# Shaping a nanobody against a Streptomyces cupin

Our target is a mannose-6-phosphate isomerase-like protein from Streptomyces, a member of the cupin superfamily. The site combines a short stretch of strand with neighbouring loops, offering both acidic side chains and small nonpolar ones.

Here is the target: MEPKEPIALDKAFASFSECWSPRIVAAVNDYDVRIAKFEGEHVWHAHENTDEFFLVLDGEVHLGLREPAGERTVVLTRGSVFTVPRGTYHKPSAPERAEVLLFEPAGTLSVGDRHEEVPAHVDVTTGRALT

And here is our starting binder, a 121-residue nanobody: DVQLQESGGGSVQAGGSLTLSCTASGLIDDLLLMGWYRQAPGKERELIATIIRDGTINYKDSVQGRFIITRDNTGDNTKSTVTLQMNRLKPEDTAVYYCNTRRPGSVPETWGQGTRVTVSS

Computed backbone of the complex, before any changes:
């Protein structure tokens, strides 16, 4: 069942307080448009079969990446986009708070198919409904 | 529309086993996933296990190795059934278990009405 009205992202972010707990705000074909609050460190993880798209709506996100050429960090500021390819180990972090839009296939687990030990503050989910 | 019907809940002693079943009917030919969540009193629903259309399975860490999700579409093509085999049950597994599914282009998940599992020490 489709929403009848546009989703105001500022209201959607105001409806929850949990960091690292993605909420589904729209569905496009087989994909979710998710939003999440980032603060501190997520976990090193990889998605074997799905790419993960990031758009920073507010704040600053640091993405650690483990690539064949070595480890590097990509810094995303407001308005930046970045896609982590499937199979690439990565760890998102935000030194301050950040608000992020994610775009990825429905059913993609928030901590990936392979991950280091998941901290208690990270929500293990395939995305939650706003309401 | 998709309708979900759960079954298999009940009471069992710690260490026991239960098998939950969820049958989807209606518009089921393109379901993106089927899965199980549970909710203990006063807590949020938490993901237990999912199986995605491409066959990918994910489990909550605390049930990995004890719970097994299986999808069976081999019977009646008007129904799709997912089972959750729950082994070595603990009192902490006591909850109402909900089946869910998603269709392409739909934000609201479809949920069953839930089935209660009680594990006594």
């Amino acid at each position: 069942m489709e929403p009848k009205e546009p989703i105001a992202l500022d209201k959607a972010f105001a409806s929850f307080s949990e960091c690292w707990s993605p909420r589904i705000v729209a569905a496009v074909n087989d994909y979710d448009v998710r939003i999440a609050k980032f603060e501190g460190e997520h976990v090193w993880h990889a998605h074997e079969n799905t790419d993960e798209f990031f758009l920073v709506l507010d704040g600053e996100v640091h993405l650690g990446l483990r690539e064949p050429a070595g480890e590097r960090t990509v810094v995303l500021t407001r308005g930046s986009v970045f896609t982590v390819p499937r199979g690439t180990y990565h760890k998102p972090s935000a030194p301050e708070r950040a608000e992020v839009l994610l775009f990825e296939p429905a059913g993609t687990l928030s901590v990936g198919d392979r991950h280091e030990e998941v901290p208690a503050h990270v929500d293990v989910t395939t995305g939650r409904a706003l309401t | 529309d998709v309708q979900l019907q759960e079954s298999g809940g009940g009471s069992v002693q710690a260490g026991g086993s239960l098998t939950l079943s969820c049958t989807a009917s209606g518009l089921i030919d393109d379901l993106l996933l089927m899965g199980w969540y549970r909710q203990a009193p006063g807590k949020e629903r938490e993901l237990i296990a999912t199986i995605i259309r491409d066959g990918t399975i994910n489990y909550k860490d605390s049930v990995q190795g004890r719970f097994i999700i299986t999808r069976d579409n081999t019977g009646d093509n008007t129904k799709s059934t997912v089972t959750l085999q729950m082994n070595r049950l603990k009192p902490e597994d006591t909850a109402v278990y909900y089946c869910n599914t998603r269709r392409p282009g739909s934000v609201p998940e479809t949920w069953g009405q839930g089935t209660r599992v009680t594990v006594s020490s």

Numbering runs sequentially along each chain, without an antibody scheme. All structures here are computed, and every verdict on binding is a prediction from the modelled interface, not a measurement.

At the start, the binder's R53 and R102 form salt bridges with the target's D30 and D32, respectively. The binder's V107 rests on the target's I24, A26 and A27, while its framework meets the target's C-terminal loop. Each round makes substitutions in the best design so far.

## 1. L32Y+G105S+E109N

The predicted outcome of L32Y+G105S+E109N is a large loss of binding. No reliable complex emerges, so we have only the old contacts to go on. In CDR1, L32 lies against the target's D30; in CDR3, G105 makes a backbone hydrogen bond with the target's N29, and E109 grazes its G127. Tyrosine may crowd the site, or serine may restrict the loop. We keep the starting design.

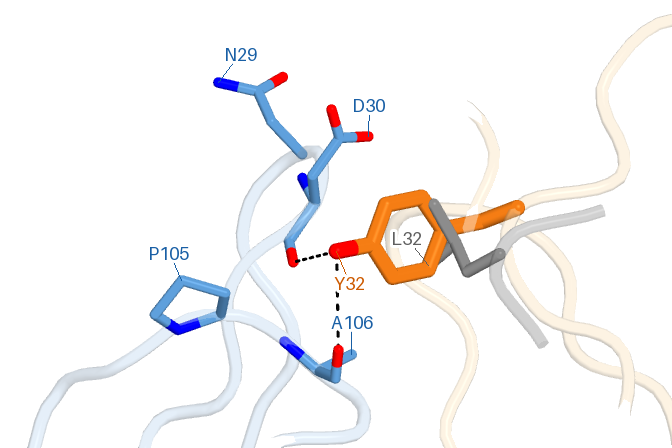
L32Y near the target's N29, D30 and A106, with the old side chain gray, the new one orange and target residues blue. Each close-up shows one of several predicted models, with close polar atoms joined by dashes; the text counts only contacts that most of the models share.

## 2. I52L+S106R

Relative to the starting design, I52L+S106R makes a better predicted binder. Leucine in CDR2 keeps isoleucine's contact with the target's G107. Arginine in CDR3 brushes the target's M1 as well as the A27 that serine grazes. Nearby, the binder's P108 gains the target's I24, while V107 leaves its A27. These small shifts offer no clear explanation, but both substitutions go forward.

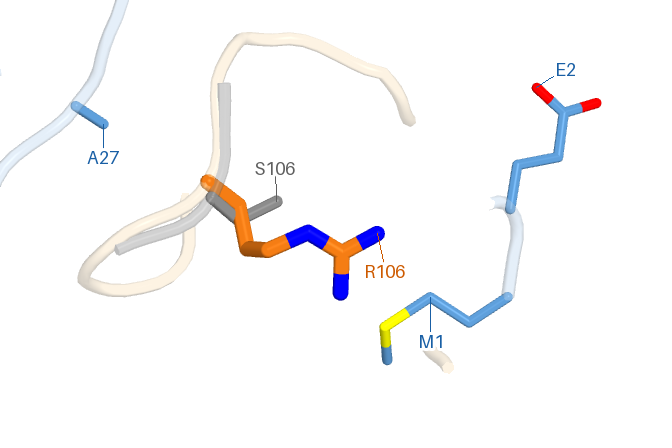
S106R beside the target's M1, E2 and A27.

## 3. L33K+R53D+R102G

With L33K+R53D+R102G, the predicted hold on the target loosens sharply. The model finds no dependable pose. Both arginines that pair with the target's D30 and D32 are gone, and one becomes a like-charged aspartate, which plausibly explains the loss. Lysine also brings charge to where L33 skims the target's A106 and G107. We discard all three.

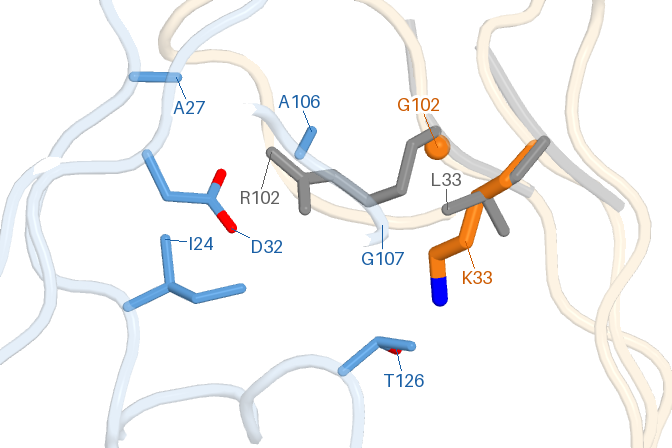
R102G and L33K laid onto the earlier pose, with the target's I24, D32, A106 and G107.

## 4. L32F+R53E+P108L

For L32F+R53E+P108L, the prediction is a large loss of binding. The binder's placement is again uncertain. Beforehand, L32 and R53 both meet the target's D30, and P108 touches its I24 and A129. Turning a salt-bridge partner into an acid could repel D30, though the two larger side chains may also matter. The round 2 design stays.

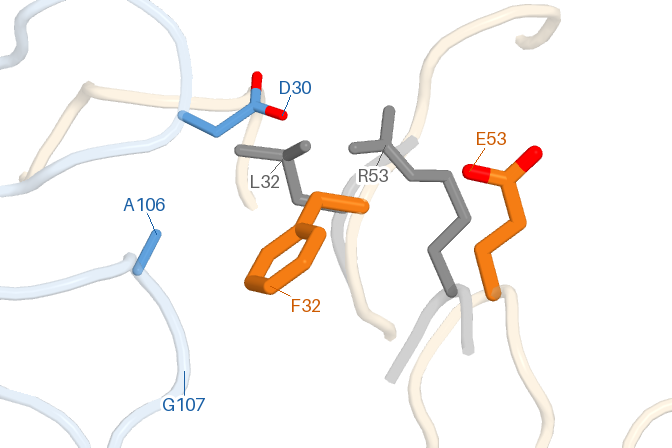
L32F and R53E laid onto the earlier pose, near the target's D30, A106 and G107.

## 5. N58H+P104E+P108L

Against the best design so far, N58H+P104E+P108L gives a better predicted binder. Histidine in CDR2 retains the contact with the target's L109. In CDR3, E104 sits closer than proline to the target's N29 and D30, despite the like charge. L108 trades the target's I24 and A129 for M1 and E2, making a backbone hydrogen bond with E2. Removing proline frees a backbone NH, which may help here.

Elsewhere, the binder's Y37 gains a hydrogen bond to the target's T125, and R102 settles against its I24. The binder's L32 and R53 lose their packing and salt bridge with D30. We carry all three substitutions forward.

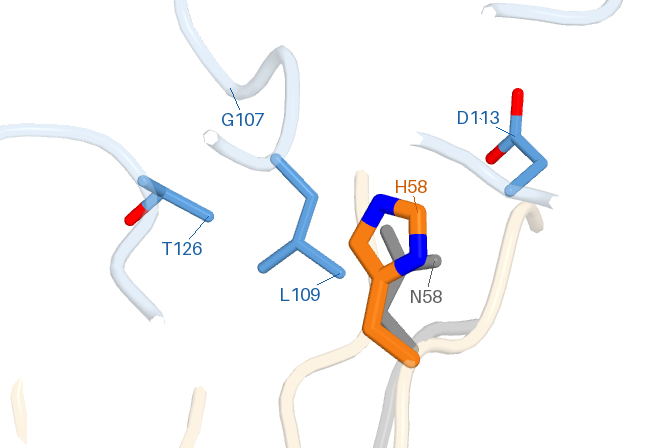
N58H among the target's G107, L109, D113 and T126.

## 6. L33I+E109Q

With L33I+E109Q, the modelled hold loosens. Isoleucine sits more firmly on the target's G107, and glutamine moves position 109's hydrogen bond from the backbone of the target's A129 to that of G127. The binder's L32 regains the target's D30 and H58 bonds to its D113, but the Y37 and R102 contacts gained last round disappear. That trade seems unfavourable, and we keep neither substitution.

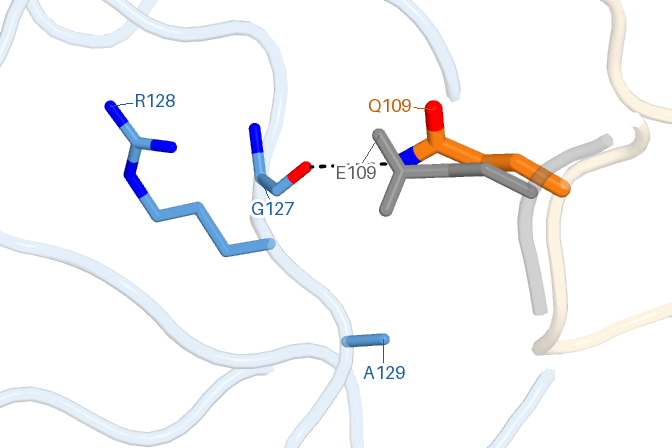
E109Q beside the target's G127, R128 and A129.

## 7. L52T+E104Y

The computed outcome of L52T+E104Y is a large loss of binding. Tyrosine removes the like charge beside the target's D30 and hydrogen-bonds to its N29, but the shorter threonine loses the target's G107. Although the binder's L32 and H58 gain contacts, its framework Y37 and R45 lose hydrogen bonds to the target's T125 and R128. Those losses may outweigh the local gains, so round 5 remains our base.

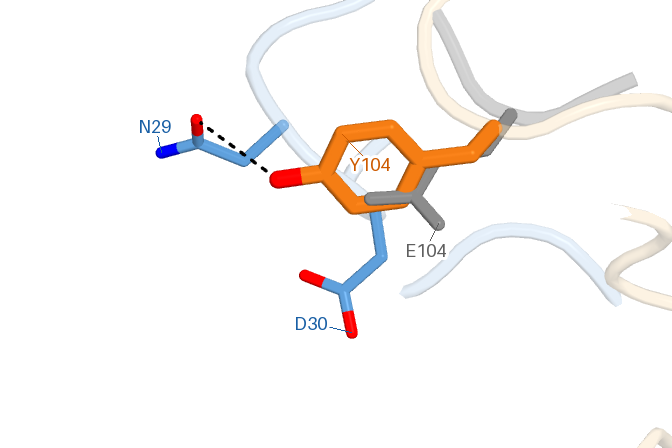
E104Y next to the target's N29 and D30.

## 8. G105Y+R106I

Compared with the best design so far, G105Y+R106I makes a much poorer predicted binder. Tyrosine leans on the target's N29 but loses glycine's backbone hydrogen bond. R106, which by now lies against the target's E2, becomes an isoleucine that only grazes its A27. The binder's E104 also leaves N29 and D30. An uncharged pair may suit these acidic surroundings poorly, and we drop it.

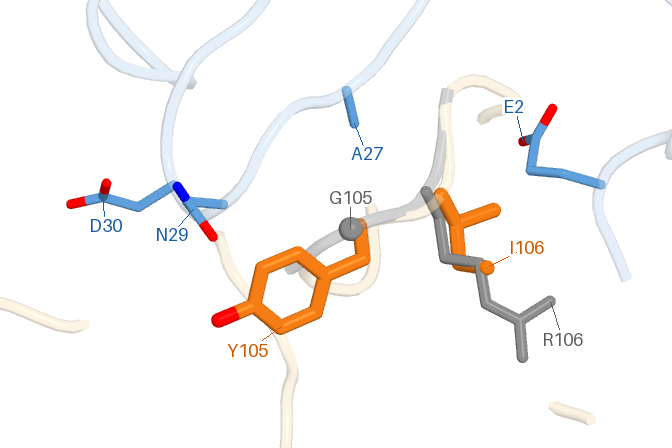
G105Y and R106I with the target's E2, A27, N29 and D30.

## 9. H58W+G105K

With H58W+G105K, the expected hold loosens greatly. There is no trustworthy pose to inspect. Tryptophan may be too large where H58 meets the target's L109, and lysine may disturb the backbone bond between G105 and the target's N29. We cannot separate the two effects, and neither substitution stays.

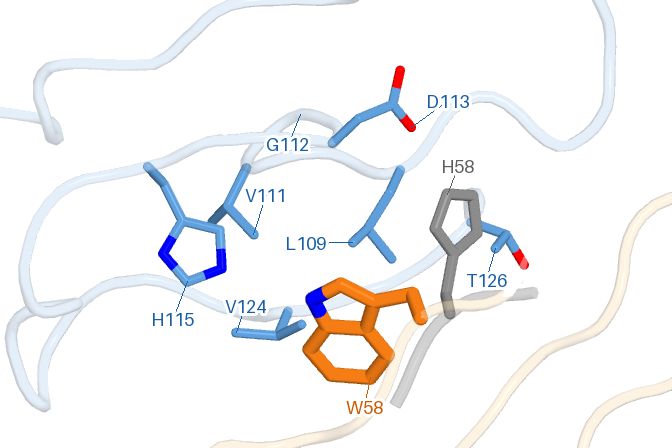
H58W among the target's L109, D113, H115, V124 and T126.

## 10. I28V+L31I+R53K

The predicted result of I28V+L31I+R53K is a gain in binding. Neither CDR1 position touches the target consistently, before or after, and lysine gives up arginine's faint contact with the target's D30. The binder's E104 also moves off the target's N29 and D30, perhaps easing repulsion, but the contacts do not really explain the gain. All three go forward.

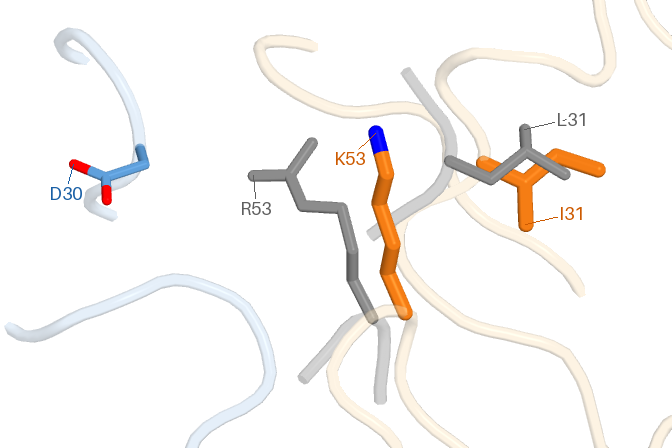
R53K and L31I, shown with the target's D30.

## 11. R103L+G105R

Relative to the best design so far, R103L+G105R makes a better predicted binder. Position 103 has no lasting target contact with either side chain. G105 by now only skims the target's A27 and N29, whereas arginine lies along N29 and forms a salt bridge with D30. Giving that acid a positive partner again is the likeliest reason, although L103 could contribute indirectly. We keep both.

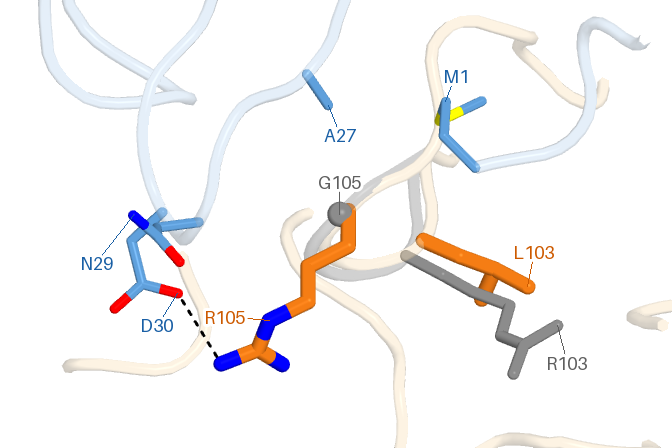
G105R and R103L with the target's M1, A27, N29 and D30.

## 12. L33A+H58L+E109T

With L33A+H58L+E109T, the computed hold weakens greatly. The binder finds no convincing position. Three contacts are at stake: L33 on the target's T126, H58 on its L109, and E109 on its A129, including a hydrogen bond to the backbone. Alanine and threonine may be too short to reach, and leucine lacks histidine's flat, polar ring. We stay with round 11.

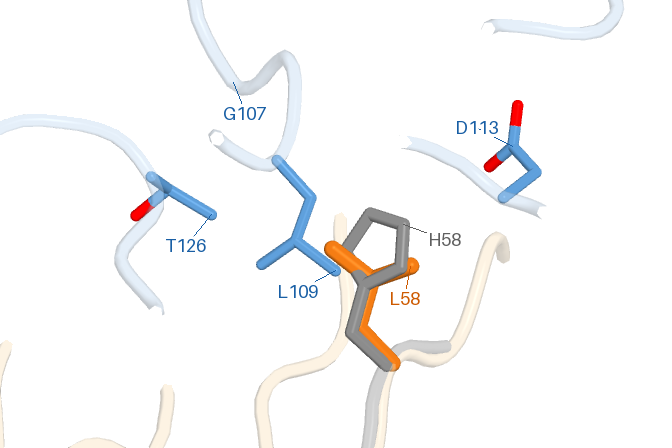
H58L laid onto the earlier pose, among the target's G107, L109, D113 and T126.

## 13. R106T+L108P

The modelled outcome of R106T+L108P is a loss of binding. Threonine gives up the target's E2 and only brushes its A27. Proline, which has no backbone NH, loses leucine's packing and hydrogen bond with E2. Between them, the binder's V107 loses its own backbone bond to E2 and its contact with the target's P3. CDR3 appears to release the target's N-terminus, and we reject the pair.

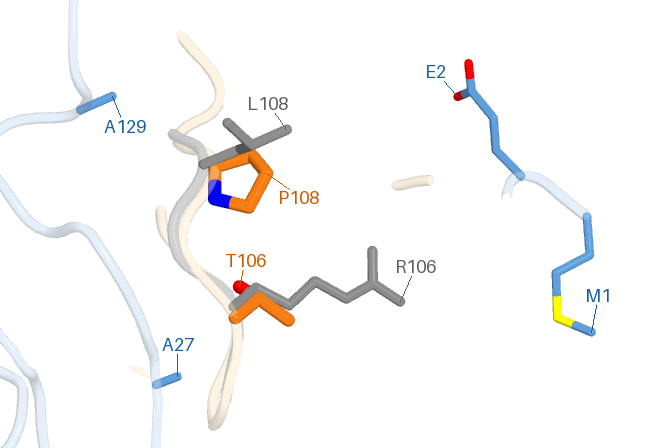
L108P and R106T near the target's M1, E2, A27 and A129.

## 14. R106G+V107A+L108H

Against the best design so far, R106G+V107A+L108H gives a far poorer predicted binder. All three positions lose the target's E2. Glycine just grazes the target's A27, and histidine finds no stable contact. Alanine keeps the target's I24 but loses its P3 and A26, suggesting that valine's bulk helps fill this nonpolar patch. None is retained.

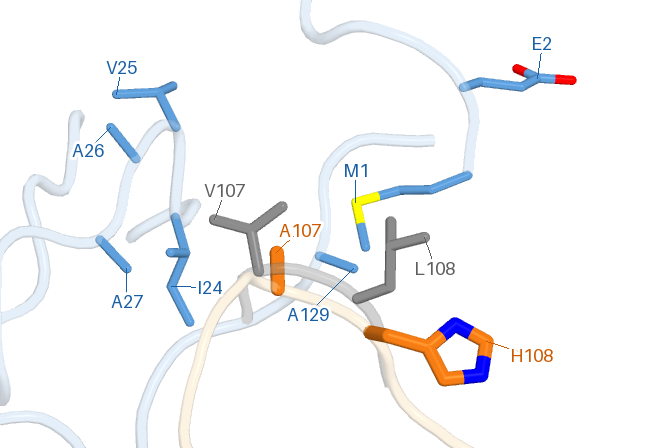
V107A and L108H with the target's M1, E2, I24, A26 and A129.

## 15. L32V+R102Y+R105K

With L32V+R102Y+R105K, the predicted hold loosens sharply. No credible complex forms in the model. Valine shortens a side chain that now rests on the target's A106, and tyrosine cannot reproduce R102's salt bridge with the target's D32. Lysine keeps the charge facing the target's D30 but offers fewer hydrogen-bond donors than arginine. Any of these could contribute, and we drop them all.

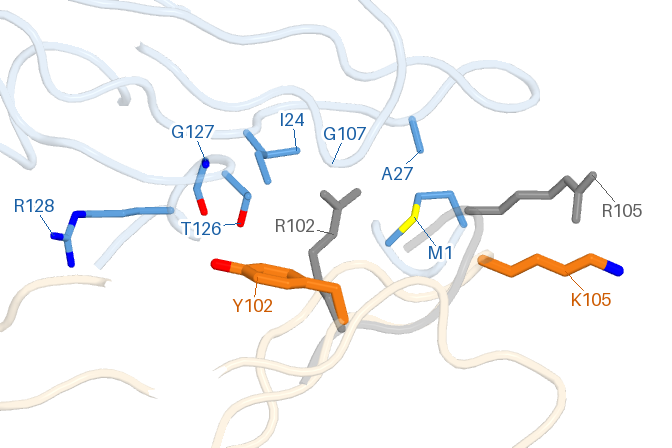
R102Y and R105K laid onto the earlier pose, with the target's M1, I24, A27 and T126.

## 16. R102I+R105L

For R102I+R105L, the computed result is a large loss of binding. Again the pose is unresolved. The two arginines lie against the target's I24 and N29 and pair with its D32 and D30. Hydrocarbon side chains might mimic the packing but cannot balance either charge, which probably accounts for the loss. The arginines stay.

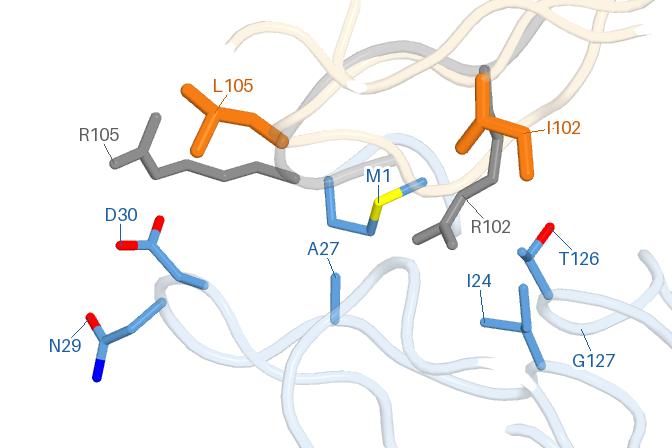
R102I and R105L laid onto the earlier pose, near the target's I24, A27, N29 and D30.

## 17. T50V+L52F+E109K

Compared with the best design so far, T50V+L52F+E109K makes a much poorer predicted binder. We get no reliable pose. Valine removes a hydroxyl where T50 grazes the target's T126, and phenylalanine may crowd its G107. Lysine reverses the charge of E109, which bonds to the backbone of the target's A129, next to the positive R128. We keep none of them.

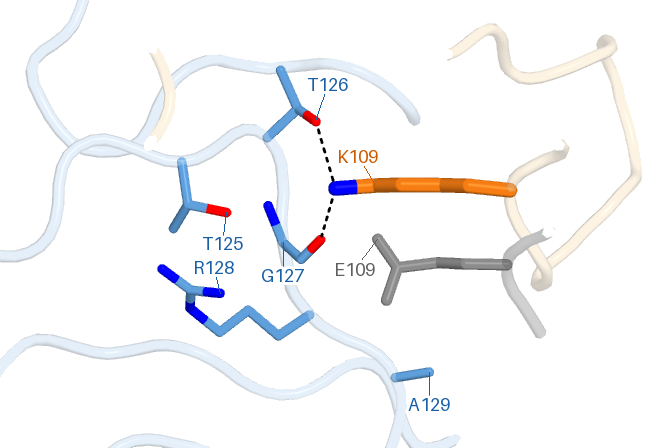
E109K beside the target's T126, G127, R128 and A129.

## What this target wants

The best design overall comes from round 11. It carries I28V+L31I+I52L+R53K+N58H+R103L+P104E+G105R+S106R+P108L, has a confidently modelled interface, and is predicted to bind far better than the start.

Here is its sequence: DVQLQESGGGSVQAGGSLTLSCTASGLVDDILLMGWYRQAPGKERELIATILKDGTIHYKDSVQGRFIITRDNTGDNTKSTVTLQMNRLKPEDTAVYYCNTRLERRVLETWGQGTRVTVSS

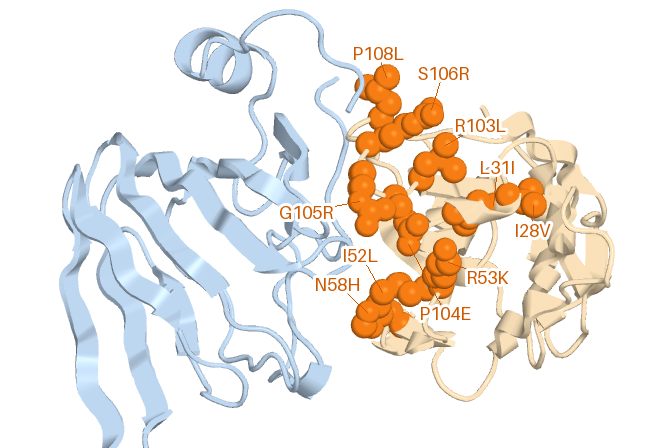
The whole final complex, target pale blue and binder pale orange, with side chains that differ from the start as orange spheres.

Every round changes several residues, so our lessons about single positions are inferences. The predictions favour arginines at binder positions 102 and 105, paired with the target's D32 and D30. They also favour R106, V107 and L108 along the target's N-terminus, with backbone hydrogen bonds to its E2 and valine covering its P3, I24 and A26. The binder's E109 adds a bond to the backbone of the target's A129.

Around CDR3, the predictions favour moderate bulk: leucines at binder positions 32, 33 and 52 on the target's A106, T126 and G107, and histidine at 58 on its L109. The framework contributes too, with Y37, R45 and D61 hydrogen-bonding to the target's T125, R128 and H115, and L47 resting on its V124 and T125.

As for what to avoid, the predictions go against designs that replace R102 or R105, put an acid at binder position 53, shorten R106 or V107, restore proline at 108, or replace E109. Large aromatics at 32, 52 and 58 likewise appear only in designs expected to bind far worse.